A loop proline, presenting its rigid nonpolar ring beside a helix, marked the site addressed here on a cyclase from Actinomycetota. The binder was a 113-residue nanobody.

Target sequence: MTTLRIEHPTPDYDAWKQVFDADPLGREQSGVRGYRILRSVGDPTLVMIDLDFDSAGEAESFLTRLRVLWQSNPLLTGNPKARVVETAESKDY

Starting nanobody: DVQLQASGGGSVQAGGSLRLSCVASQNISSFLVVGWYRQVPGSQRERVALISGVYTQYAGSVEGRFTISRDNAKNSIYLQMNNLKPEDSAVYYCRAIGRGSYWGQGTQVTVSS

Folding the sequences together gives this model.
Amino acid sequence: MTTLRIEHPTPDYDAWKQVFDADPLGREQSGVRGYRILRSVGDPTLVMIDLDFDSAGEAESFLTRLRVLWQSNPLLTGNPKARVVETAESKDY
Amino acid sequence: DVQLQASGGGSVQAGGSLRLSCVASQNISSFLVVGWYRQVPGSQRERVALISGVYTQYAGSVEGRFTISRDNAKNSIYLQMNNLKPEDSAVYYCRAIGRGSYWGQGTQVTVSS
């Protein structure tokens, strides 16, 4: 399982969420298997998004397209940070 | 507040063409996503075509037949619909998304066999 992990400020979460839900890059067609939107408990302007892929190649291709999209409206996402990661260990208690 | 006015719907025989237009009251270059949705009675609105930055996306059922475009100087979004099929019959809505999400009034497209 490969995950594209994104973090950015979102001064207006509802506006950001409208764009996310419109899905302008086509997440499923791009190989996204699922996603999680996480919000910082202590910082309401911070959002984190995990997008799960079958491969790092799909995640990197999507990130390339997403960076172009971010440049189109930097005021909505500020300066996003993104990393392609793999699960090294997972345990339920 | 942003207003969107959609027009260009009508009746056409299968295989025909229509061009939908949507005029915004504000500069459409300020929106991250603009596009067209459609709705048949009893169903939810479905995405037909979107523009976001340099990217366009089409529903699979219309790809190759429909072309979305925009003209920022005229604050307008267009949908060129070619080779129309009866299943394309719906009310078509334009949408603009930025700091808010705005919808135009619907325009009816009816395609007869």
């Amino acid at each position: 399982m490969t995950t594209l992990r994104i973090e950015h400020p979102t001064p207006d979460y509802d506006a950001w969420k409208q764009v996310f839900d419109a899905d302008p890059l086509g997440r499923e067609q791009s190989g996204v298997r699922g996603y999680r939107i996480l919000r910082s408990v202590g910082d309401p302007t911070l959002v984190m998004i995990d997008l799960d892929f079958d491969s790092a190649g799909e995640a990197e291709s999507f990130l390339t397209r997403l960076r172009v999209l971010w440049q189109s409206n930097p005021l909505l996402t500020g300066n996003p940070k993104a990393r392609v990661v793999e699960t090294a260990e997972s345990k339920d208690y | 507040d942003v207003q969107l006015q959609a027009s260009g719907g009508g009746s056409v025989q299968a295989g025909g063409s229509l061009r939908l237009s949507c005029v915004a009251s504000q500069n459409i270059s300020s929106f991250l996503v603009v596009g067209w949705y459609r709705q048949v009675p009893g169903s939810q609105r479905e995405r037909v075509a979107l523009i976001s930055g340099v990217y366009t996306q089409y529903a699979g059922s219309v790809e190759g037949r429909f072309t979305i475009s925009r003209d920022n100087a005229k604050n307008s979004i267009y949908l060129q619909m070619n080779n129309l099929k009866p299943e394309d019959s719906a009310v078509y809505y334009c949408r603009a998304i930025g700091r808010g999400s705005y919808w135009g009034q619907g325009t009816q497209v009816t395609v007869s066999s």

Every gain, loss and unchanged result below was a computational estimate, and the structures were likewise computed rather than measured. Numbering is sequential along each chain and follows no antibody scheme. All swaps were in the binder, each candidate being built on the best design so far, the working design.

Initially, binder V33 and S52 lay against that proline, target P24. Binder Y55 in CDR2 met target L25, R65 and V68, while binder I97 in CDR3 rested on the target's helical Q18 and V19.

The first candidate changed G to V at position 53, R to D at 95 and I to W at 97, and was expected to hurt greatly. No reliable binding pose emerged. Tryptophan may have crowded target Q18 and V19, although the charge reversal and lost glycine could also have mattered.

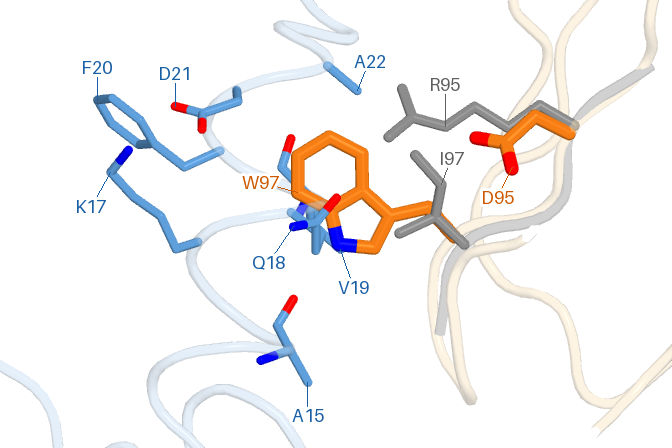
I to W at 97 and R to D at 95, overlaid on the earlier pose near target Q18, V19 and A22, with old side chains gray, new ones orange and target residues blue. Here and below, any dashes link polar atoms that lie close in one sampled model; a bond that most other predictions lack is treated as absent in the text.

With L to A at position 32, L to F at 50 and S to L at 52, the modelled interaction became far weaker. The binder could not be placed with confidence. Alanine offered less surface to target V19 and N73, while the larger residues may have crowded target A22 and P24.

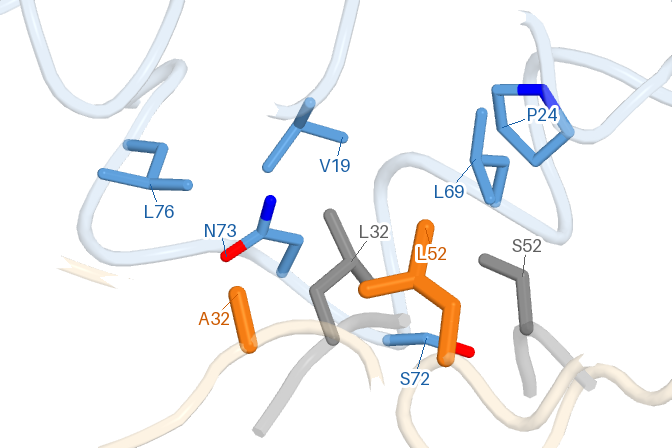
L to A at 32 and S to L at 52, near target V19, P24 and N73.

Swapping S to A at position 52 and I to L at 97 was expected to help, and both were kept. Binder A52 still met target P24, and L97 still met target Q18 and V19. Binder L32 meanwhile traded target V19 for L69 and S72. A methyl group plausibly suited the proline ring better than a hydroxyl, but neither swap was tested alone.

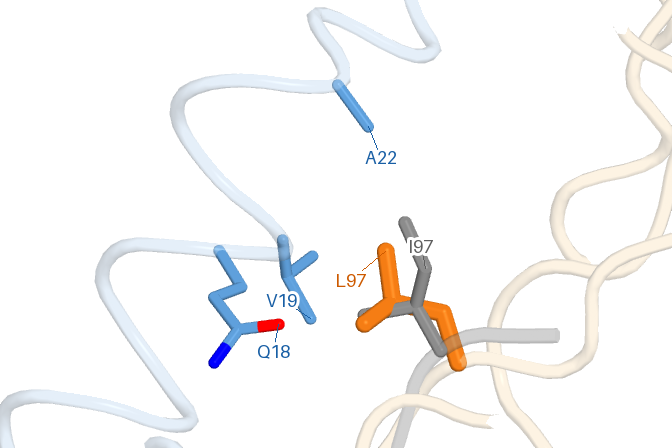
I to L at 97, near target Q18, V19 and A22.

Changing S to H at position 30, Q to S at 57 and G to W at 98 weakened the modelled interaction. Binder H30 found no lasting partner, S57 replaced packing against target P24 with a hydrogen bond to its backbone, and W98 reached target N73 and L75. Binder S101 now bonded to target Q18 through its backbone instead. These contacts did not readily explain the loss.

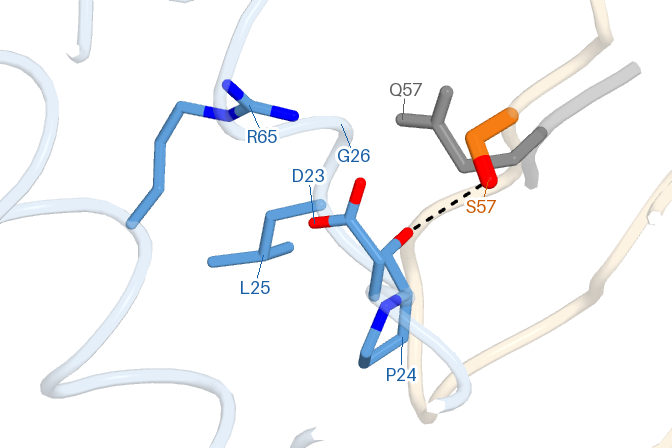
Q to S at 57, near target P24 and L25.

The next candidate combined L to F at position 32, V to K at 33 and G to V at 98, and was expected to hurt badly. It yielded no dependable pose. Lysine may have put an unpaired charge against target P24, where valine had offered a nonpolar surface.

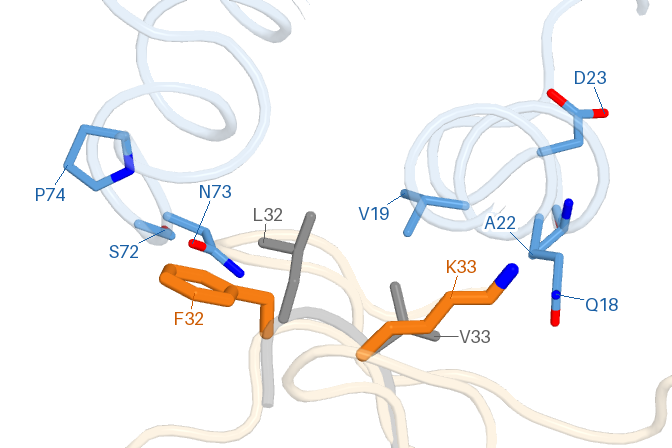
L to F at 32 and V to K at 33, overlaid on the earlier pose near target V19, D23 and N73.

Swaps of L to Q at position 32, A to P at 52 and L to A at 97 left the modelled interaction much weaker, with the binder's placement uncertain. Proline may have strained CDR2, and alanine probably covered target Q18 and V19 poorly.

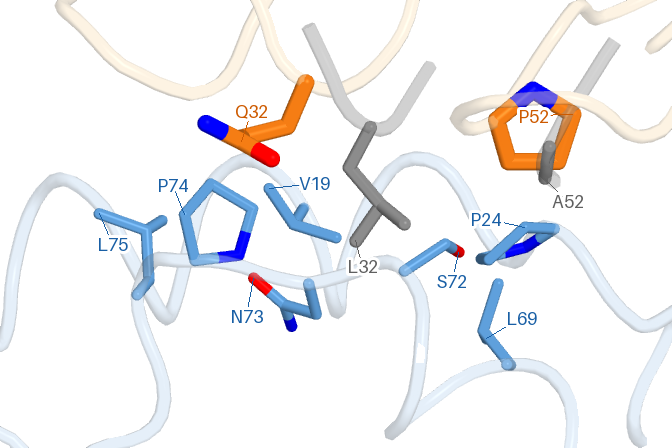
L to Q at 32 and A to P at 52, near target P24, S72 and N73.

Together, L to I at position 32, Q to S at 57 and S to D at 101 were expected to make little difference and were not kept. Binder I32 exchanged target L69 and S72 for V19 and L76, retaining N73. Binder S57 bonded to the target P24 backbone, while D101 lost the hydrogen bond to target Q18, so the effects may have cancelled.

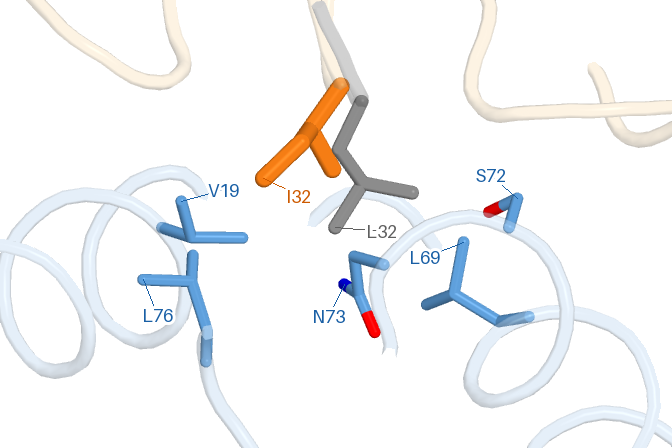
L to I at 32, near target V19, N73 and L76.

When L to I at position 32 accompanied Y to F at 55 and Q to N at 57, the modelled interaction grew stronger, and this became the working design. Binder I32 again met target V19, N73 and L76. F55 kept tyrosine's packing against target L25, R65 and V68 without its bond to the R65 backbone, suggesting that the ring mattered more than the hydroxyl. Binder N57 only grazed the proline's loop, and R99 gained contact with target L75.

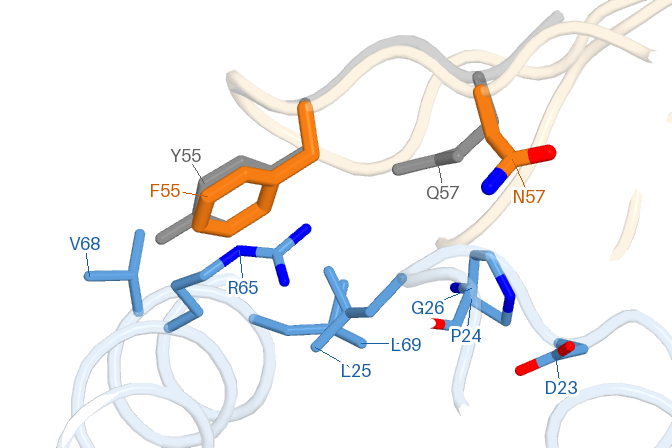
Y to F at 55 and Q to N at 57, near target P24, L25, R65 and V68.

Changing L to I at position 50, N to V at 57 and R to W at 99 left the modelled interaction about level, and the working design stood. Binder I50 moved from target A22 to P24 as binder V33 did the reverse. V57 lay against target P24 and L25, and W99 added target P11 and D12. The extra packing brought no evident benefit.

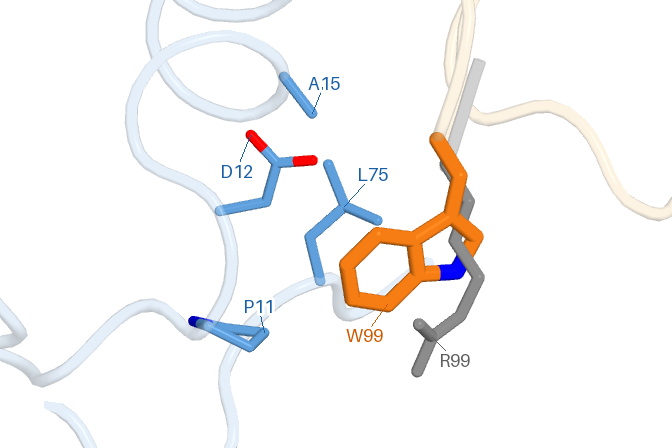
R to W at 99, near target P11, D12 and L75.

A candidate with L to F at position 50, A to F at 52 and F to L at 55 was expected to hurt severely. No convincing complex formed. The new rings may have been too bulky beside target A22 and P24, while leucine removed the aromatic face from target L25, R65 and V68.

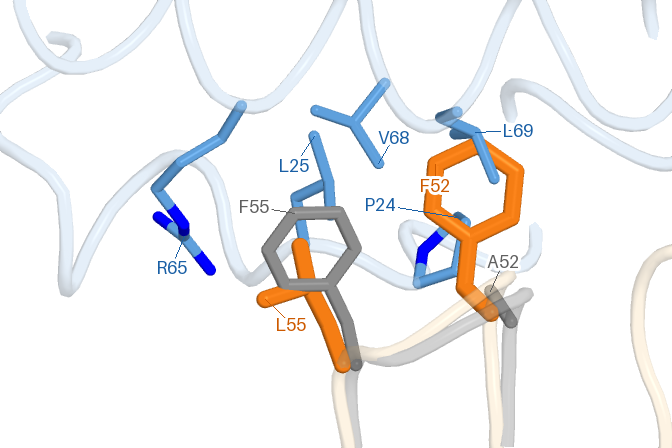
A to F at 52 and F to L at 55, overlaid on the earlier pose near target P24, L25 and V68.

With S to P at position 30 and G to S at 98, the modelled interaction became weaker. Position 30 still lacked a stable partner, and 98 still only brushed target A15, V19 and L76. Binder S101, however, lost its hydrogen bond to target Q18, perhaps through a change in loop shape.

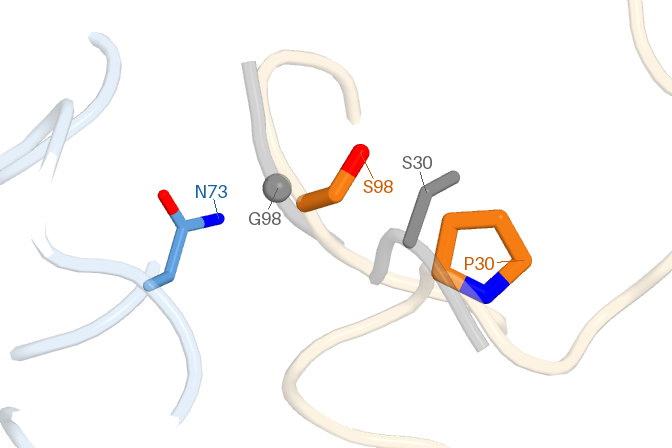
S to P at 30 and G to S at 98, with target N73.

Swapping I to S at position 32, R to L at 99 and S to N at 101 was expected to help, and all three were carried forward. Binder S32 retained only target V19, but the backbones of binder S30 and F31 gained hydrogen bonds to target N73, possibly because serine let CDR1 approach. Binder L99 made a nonpolar contact with target L76 in place of L75. The gain came despite lost hydrogen bonds from position 101 to target Q18 and from binder R47 to the target D23 backbone.

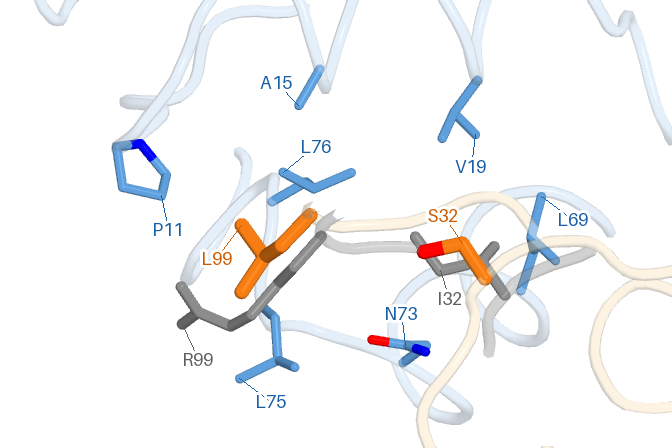
I to S at 32 and R to L at 99, near target V19, N73 and L76.

Changing S to L at position 32 and L to S at 97 sharply weakened the modelled interaction. The binder shifted, bringing L32 onto target P11, A15 and L76. Binder S97 left target V19, met A15 and bonded to Q18. The CDR1 bonds to target N73 disappeared, as did the contact between binder V33 and target P24, and the new contacts apparently could not compensate.

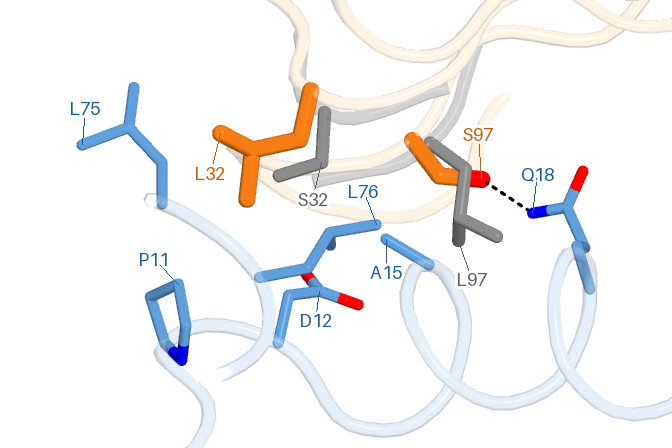
S to L at 32 and L to S at 97, with the old binder overlaid on the new pose near target A15, Q18 and L76.

The combination of F to M at position 55, L to I at 97 and G to R at 98 was expected to hurt greatly, and gave no trustworthy pose. Isoleucine had been accommodated at the start, so likelier causes were the bulky arginine or loss of the ring, which by now also touched target L69.

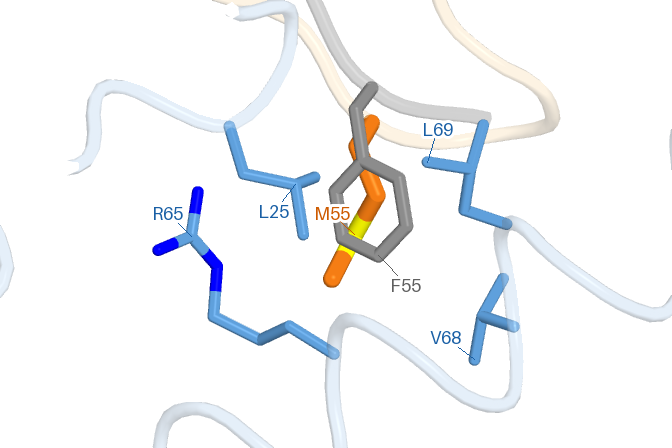
F to M at 55, near target L25, R65, V68 and L69.

After swaps of A to L at position 52, G to D at 53 and R to S at 95, the modelled interaction was far weaker and the pose unresolved. Leucine may have crowded target P24, and aspartate introduced charge near target L69. Serine was probably too short for the hydrogen bond that binder R95 made to target Q18 in the working design.

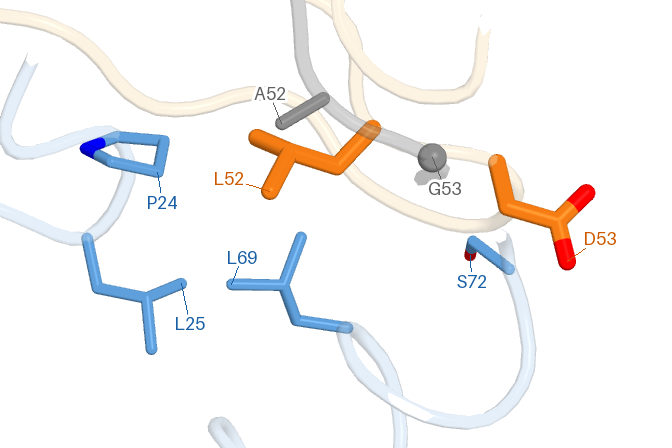
A to L at 52 and G to D at 53, near target P24, L69 and S72.

Changing F to V at position 55, L to T at 97 and L to N at 99 was expected to hurt badly. The binder adopted another pose, with V55 merely skimming target L69, S72 and N73, and N99 lacking a steady partner. Binder T97 met target D14 and A15 and bonded to Q18, apparently a poor substitute for the lost nonpolar packing.

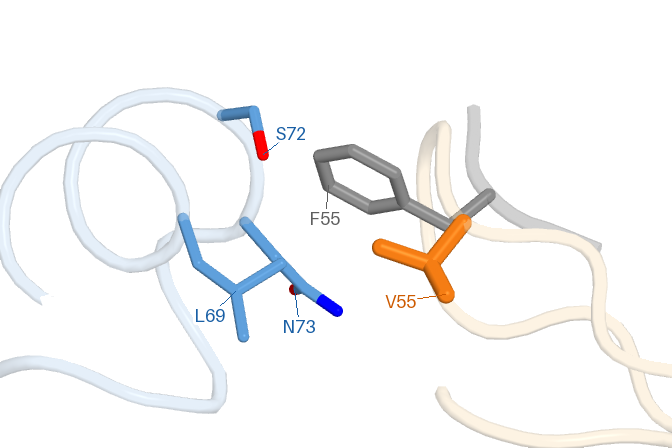
F to V at 55, with the old binder overlaid on the new pose near target L69, S72 and N73.

Pairing R to H at position 95 with L to S at 97 made the modelled interaction much weaker, and no clear binding mode remained. Both swaps shortened side chains that had engaged target Q18, probably loosening the hold on that helix.

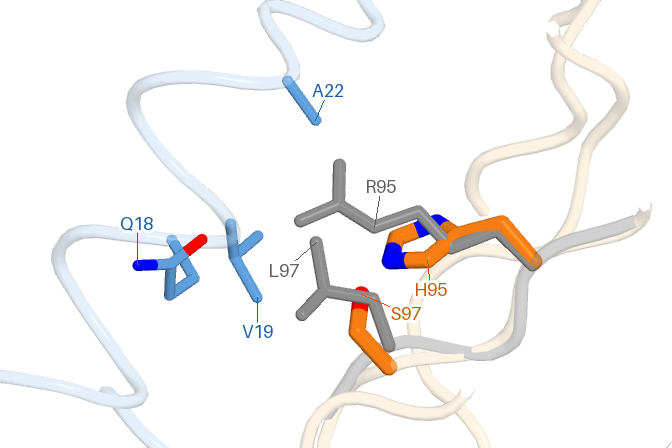
R to H at 95 and L to S at 97, overlaid on the earlier pose near target Q18, V19 and A22.

The best design overall differed from the start by S32, A52, F55, N57, L97, L99 and N101. Its modelled interaction was far stronger, and its interface was confidently predicted.

Final sequence: DVQLQASGGGSVQAGGSLRLSCVASQNISSFSVVGWYRQVPGSQRERVALIAGVFTNYAGSVEGRFTISRDNAKNSIYLQMNNLKPEDSAVYYCRALGLGNYWGQGTQVTVSS

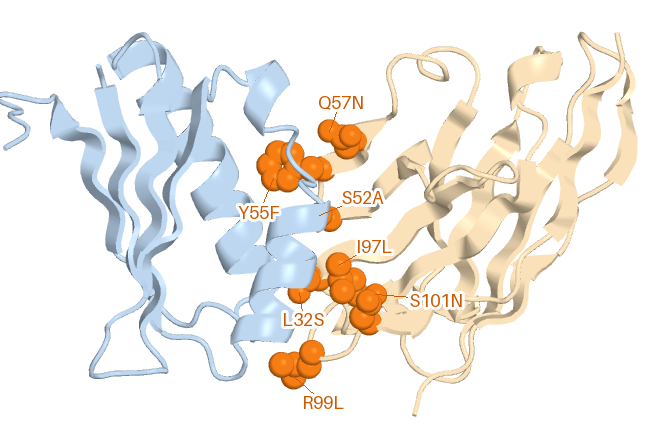
The final complex, with the target pale blue, the binder pale orange and side chains differing from the start as orange spheres.

The predictions favored closely fitted nonpolar side chains: an aromatic ring at binder position 55 against target L25, R65, V68 and L69, leucine at 97 on target Q18 and V19, and leucine at 99 on target L76. Binder V33, a small A52 and N57 surrounded target P24, with binder L50 on target A22. Polar support came from binder R95 to target Q18 and, with serine at 32, from the CDR1 backbone to target N73. The predictions disfavored bulk at 52, lysine at 33, loss of the ring at 55, small or polar residues or tryptophan at 97, and replacement of binder G53, R95 or G98. Because swaps always came in groups, each preference remained an inference.